The starting design is an 86-residue minibinder that lays its first helix against the transcription antitermination protein NusB of Salmonella gallinarum, with support from its fourth helix. Every structure and binding outcome described here is a computational prediction, and none has been measured.

Target sequence: MKPAARRRARECAVQALYSWQLSQNDIADVEYQFLAEQDVKDVDVLYFRELLSGVATNSAYLDGLMKPYLSRLLEELGQVEKAVLRIALFELSKRSDVPYKVAINEAIELAKTFGAEDSHKFVNGVLDKAAPVIRPNKK

Starting binder sequence: GLTREQKGKIYILRQALKHDDKSLKKKYSKKTGDKLIKAAKEFLELAKKEASIKELKKALKKLKKNAVKDSKGLVEMAEKVLSVMQ

Predicted starting complex, target first:
Amino acid sequence: MKPAARRRARECAVQALYSWQLSQNDIADVEYQFLAEQDVKDVDVLYFRELLSGVATNSAYLDGLMKPYLSRLLEELGQVEKAVLRIALFELSKRSDVPYKVAINEAIELAKTFGAEDSHKFVNGVLDKAAPVIRPNKK
Amino acid sequence: GLTREQKGKIYILRQALKHDDKSLKKKYSKKTGDKLIKAAKEFLELAKKEASIKELKKALKKLKKNAVKDSKGLVEMAEKVLSVMQ
């Protein structure tokens, strides 16, 4: 898998998870509608689907991983920040093929692309605390 | 054409608008809610077709003029779209 195609898959995943978090729709319906509406020719579509399914199936677990390090309630988190953190924590906890540094750096870039001006600082602060607990060897 | 960053922020604005359309209609009068949603849709369509910065700023001002307390997030997202279009 090419790194650029996986980066595009993460970008698509932030957008689709944003929609999912706002709606009452099943993740499968969100995925179908996203793929029907968007140009995904440069996207690792298998990885995109894996991110959506993985986050949706594990959302309570992933939220638990970040919760000790949030300065506010989980419900008060911005939807972009929540989606970015859920993807990063899924990769750190469930995708050993994604290097530690890559998961964190990609999360920061997603927050810069889709979030508010300071979202990337917030995301980095949470991951600086959560990531070493999940992967103590930082690999 | 639109950059990947512009497309992404436009997509996010569209999803926020769909959500706010439903919630604002429940809380505010139909007339107030419809004016706000119409202004937001006009801004979104102008951004999608890469209208001039002058047109986008005018549409954003109209959106802000029709905004209510519960639409602050929608206005902020429209401001982010304008920022990446400049």

Along binder helix 1, Y11 rests against target Q15, F34 and Q38, while binder I12, Q15 and H19 together cover target Y18, S19 and L22. Binder R4 and R14 form salt bridges with target E11 and E37, respectively. From helix 4, M77 reaches target Y18 and K80 meets target A116. Each design is made from, and compared with, the best so far, called the parent.

The first design changes I to M at position 12, in helix 1. Its predicted effect on affinity is strongly beneficial. Isoleucine contacts only target Y18, whereas methionine also reaches target Q15 and F114, probably because its longer, flexible chain fits the space between them. Nearby, binder A16 settles against target Y18 and binder Y11 gains a hydrogen bond to target S19. This design becomes the parent.

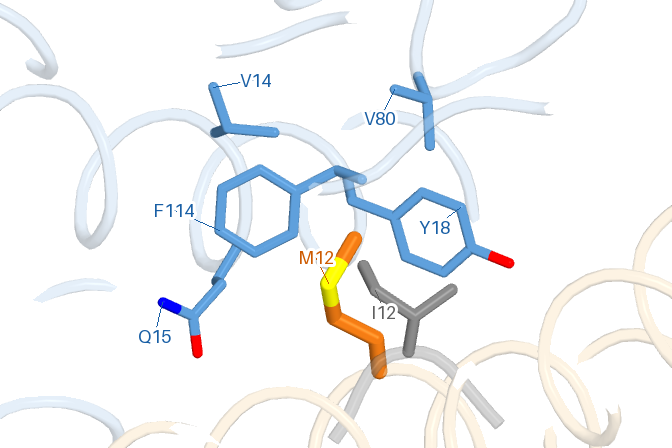
I to M at position 12, with the old side chain gray, the new one orange, and target residues including Q15, Y18 and F114 blue. These views use one predicted model apiece and draw its polar contacts as dashes; the text follows the consensus of the predictions, so the two can differ.

Mutating K to T at position 22 is expected to leave binding as is. The site lies farther along helix 1, where neither side chain keeps a lasting contact with the target. The parent retains K22.

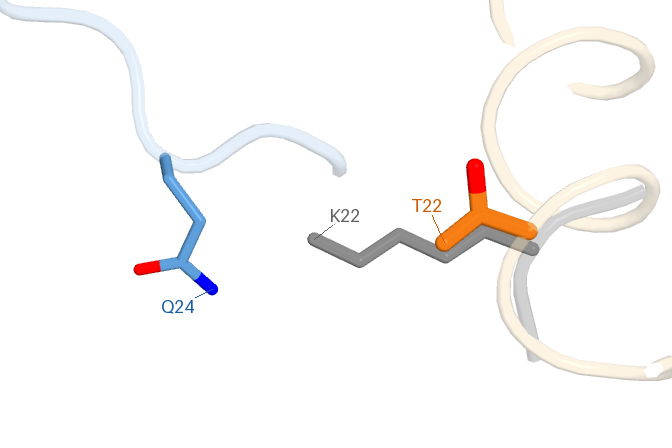
K to T at position 22, shown with target Q24.

With M changed to I at position 77, the binder roughly matches the parent in predicted binding. Both side chains lean from helix 4 onto target Y18, suggesting that this ring accepts hydrophobic partners of different shapes. M77 stays.

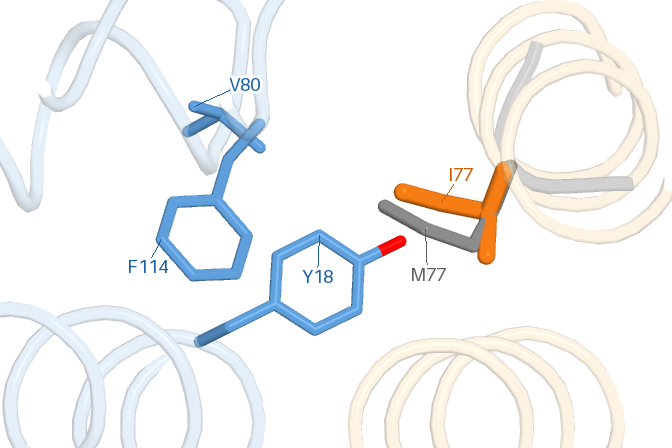
M to I at position 77, with target Y18, V80 and F114.

The next design changes E to R at position 76, and the computed outcome for binding is essentially no change. Charge reversal can matter near a charged partner, but neither residue at this helix 4 site engages the target steadily. The mutation is set aside.

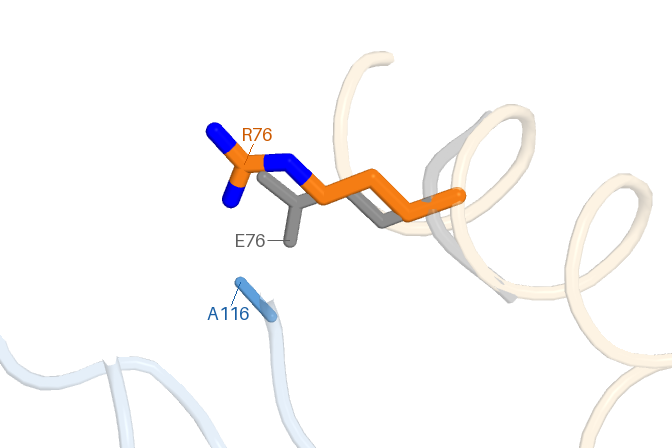
E to R at position 76, shown with target A116.

For G to W at position 8, no real effect on affinity is expected. Glycine in helix 1 only grazes target Q15 and Q38, while tryptophan spreads over target E11, Q15 and F114. Binder Y11 loses its hydrogen bond to target S19, which may offset some of the added packing. The parent keeps G8.

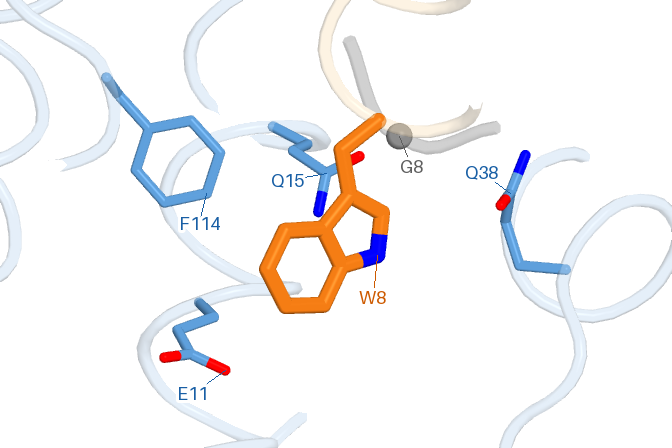
G to W at position 8, with target E11, Q15, Q38 and F114.

Together, M to L at position 12 and K to R at position 80 are expected to weaken binding. Leucine keeps methionine's target partners. Arginine gives up lysine's hydrogen bonds to the backbone of target K112 and G115, and forms a salt bridge with target E81. The binder also shifts, its R4 gaining a salt bridge to target E11 and its R14 losing the one to target E37. Either mutation could be responsible, and neither is kept.

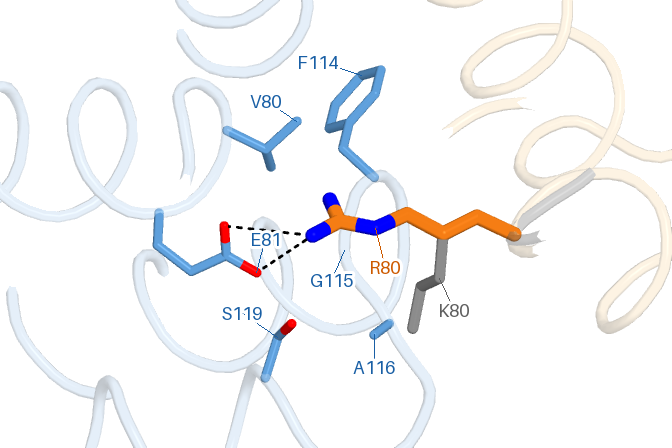
K to R at position 80, with the old binder laid onto the new pose, near target E81, G115 and A116.

With K to R at position 7 and L to V at position 17 in place, the binder is predicted to outperform the parent. The contacts of these helix 1 sites do not explain why: either residue at position 7 just brushes target Q38, and position 17 has no regular partner on the target before or after. Neither mutation can be credited alone, and both pass into the new parent.

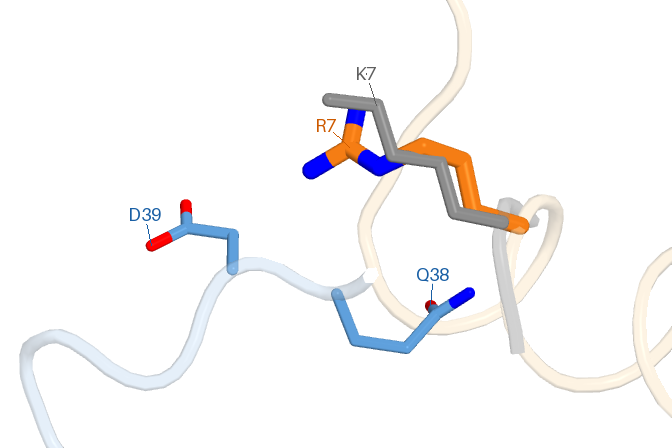
K to R at position 7, with target Q38 and D39.

Another design changes E to T at position 5, and the modelled outcome for binding is a decline. Glutamate, near the start of helix 1, lightly touches target T113, while threonine holds no contact. Binder Y11 also parts from target E37, and binder K80 loses its hydrogen bond to the backbone of target K112, so the cost may be indirect. The parent is unchanged.

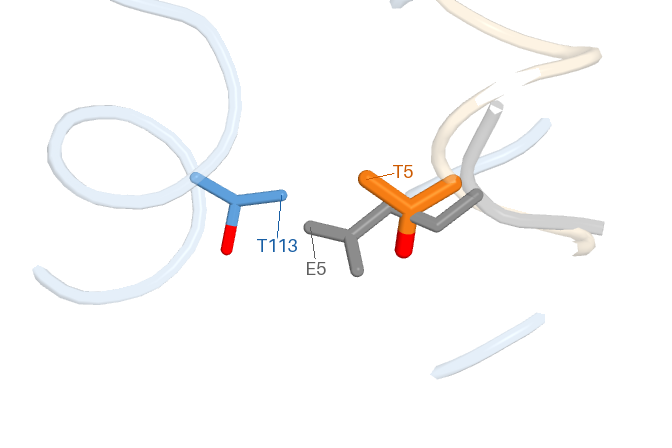
E to T at position 5, shown with target T113.

When E to T at position 5 is combined with K to I at position 9, the predicted effect on affinity is beneficial. Lysine lies against target T113 and F114 and hydrogen-bonds to the T113 backbone, whereas isoleucine keeps only the F114 contact. Binder T5 skims target T113, and binder R4 trades a salt bridge with target D42 for a hydrogen bond to the backbone of target K41. Since T5 alone is unfavorable, the gain points to position 9, where a nonpolar residue may suit the target's aromatic ring better than a charged one. Both mutations enter the parent.

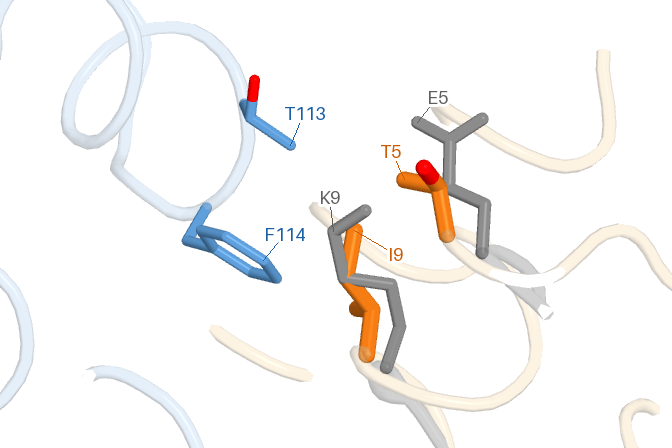
K to I at position 9 and E to T at position 5, with target T113 and F114.

Pairing I to S at position 9 with A to F at position 16 is expected to weaken binding greatly. Small, polar serine scarcely reaches target F114, which isoleucine packs against. Two helical turns along, alanine sits on target Y18, but phenylalanine meets target L22 instead. Polarity at the first site, excess bulk at the second, or both could account for the drop. The pair is discarded.

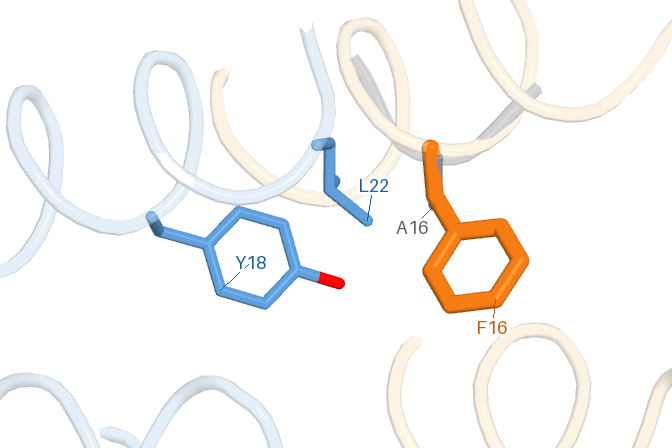
A to F at position 16, with target Y18 and L22.

With G changed to Y at position 8, the binder is about level with the parent in computed affinity. Glycine makes only glancing contact with target Q15, while tyrosine covers target E11, Q15 and F114 and hydrogen-bonds to E11. Binder Y11, meanwhile, loses its packing against target S19. As with tryptophan, a larger contact surface brings no net gain, and G8 remains.

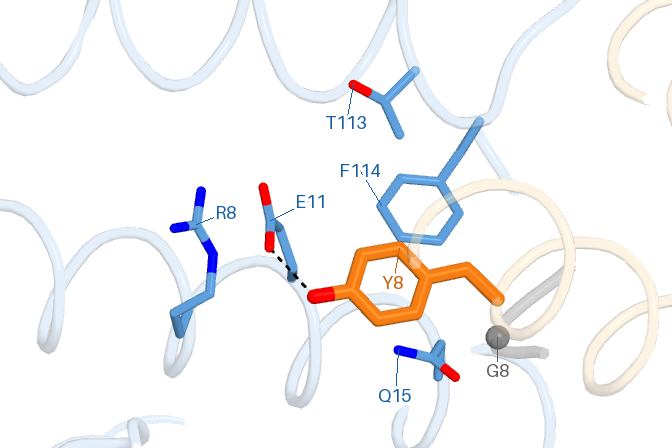
G to Y at position 8, with target residues including E11, Q15 and F114.

A further design carries M to V at position 12 and K to S at position 80. The predicted outcome for binding is a steep decline. Valine still meets target Q15 and Y18 but misses F114. Lysine packs against target F114 and G115 and hydrogen-bonds to the backbone of target K112, T113 and G115, whereas serine keeps only the bond to G115. Both replacements are shorter, so lost reach is a plausible cause, though their shares cannot be separated. M12 and K80 stay.

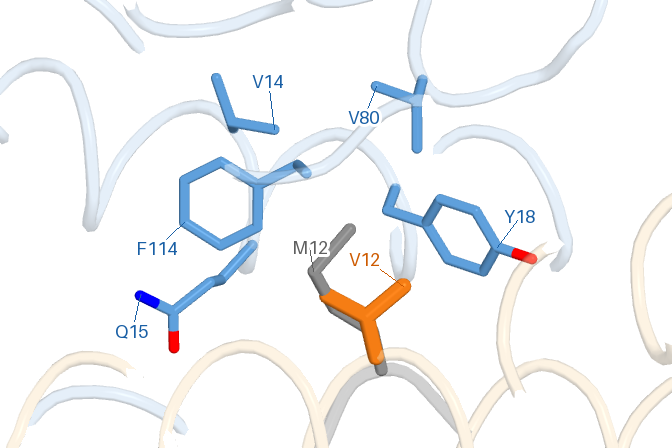
M to V at position 12, with target residues including Q15, Y18 and F114.

For R to K at position 14, little or no effect on affinity is expected. Arginine's salt bridge from helix 1 to target E37 disappears, and lysine finds no stable partner. The bridge may contribute little, as often happens when water competes for both charges. The parent keeps R14.

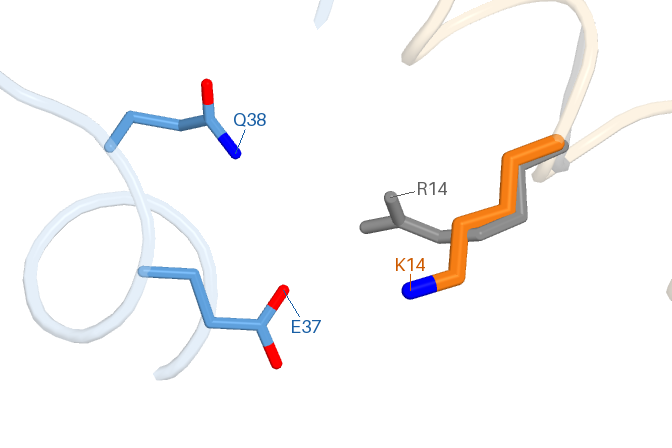
R to K at position 14, with target E37 and Q38.

Combining S to E at position 23 with M to L at position 77 is expected to leave binding about where it is. Position 23, in helix 1, stays out of steady contact, and leucine takes over methionine's place on target Y18. Binder Q15 loses its hydrogen bond to target S19 without evident net cost. Neither mutation is adopted.

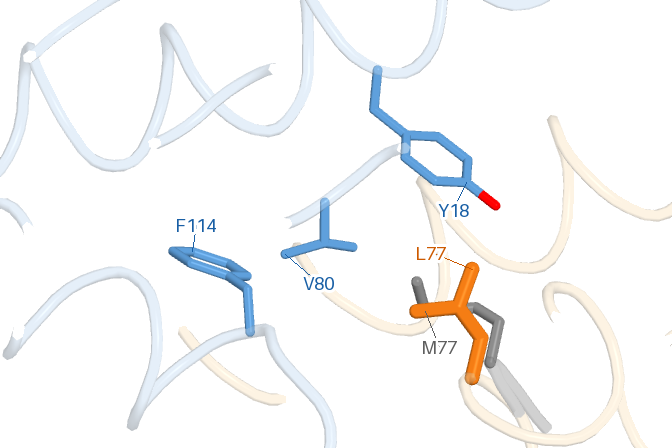
M to L at position 77, with target Y18, V80 and F114.

With I changed to L at position 9, the binder is predicted to match the parent. Both isomers rest on target F114, consistent with nonpolar character mattering more than branching. Hydrogen bonds from binder R4 and K80 to the backbone of target K41 and T113, respectively, drop out. I9 is retained.

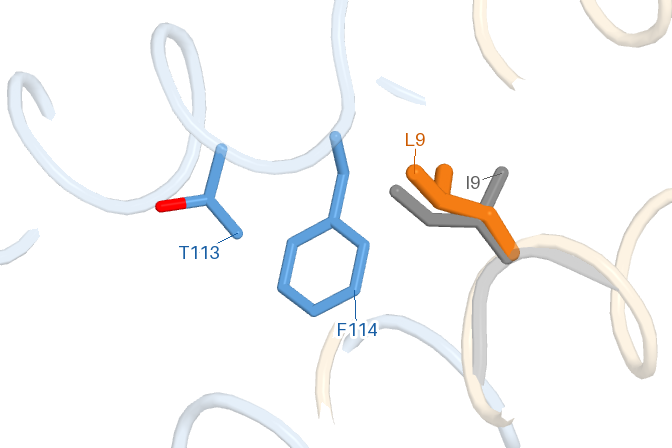
I to L at position 9, with target T113 and F114.

The binder next receives R to I at position 4 and I to A at position 9, and the computed outcome for binding is no appreciable change. Replacing arginine removes a hydrogen bond to the backbone of target K41, but also takes a positive charge away from target R8, which isoleucine hardly touches. Alanine keeps only faint contact with target F114. Reduced repulsion may balance the lost contacts, or those contacts may matter little. The parent stands.

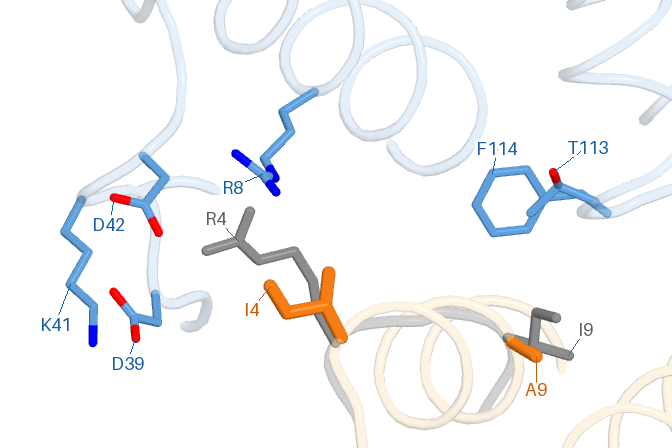
R to I at position 4 and I to A at position 9, with target residues including R8, K41 and F114.

The best design overall is therefore the parent carrying E to T at position 5, K to R at position 7, K to I at position 9, I to M at position 12 and L to V at position 17. It is predicted to bind far better than the start. Its interface is modelled with confidence and includes a salt bridge between binder R7 and target D39.

Final binder sequence: GLTRTQRGIIYMLRQAVKHDDKSLKKKYSKKTGDKLIKAAKEFLELAKKEASIKELKKALKKLKKNAVKDSKGLVEMAEKVLSVMQ

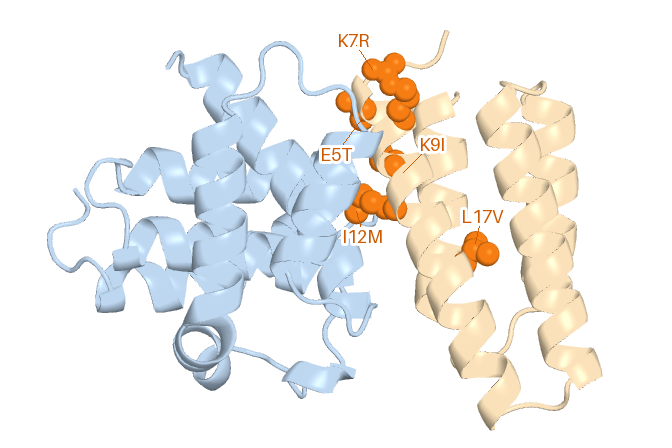
The final complex, with the target pale blue, the binder pale orange, and side chains that differ from the start as orange spheres.

Against NusB, the predictions favor a helix with well-fitted nonpolar side chains facing target Y18 and F114. The clearest preference is for methionine at binder position 12, spanning both rings. Position 9 appears to suit a nonpolar residue such as isoleucine or leucine, and position 77 accepts methionine, isoleucine or leucine. The favored interface also has a small A16, the R7 and V17 pair, and K80 reaching the target backbone around G115, although these sites are only varied in combination. Binder Y11, Q15 and H19 supply further contacts but are never mutated.

The predictions argue against shortening positions 12 and 80 together, pairing L12 with R80, combining a polar S9 with a bulky F16, or introducing T5 while K9 remains. Aromatic bulk at binder position 8 and charge changes at positions 22, 23 and 76 offer no expected gain in affinity.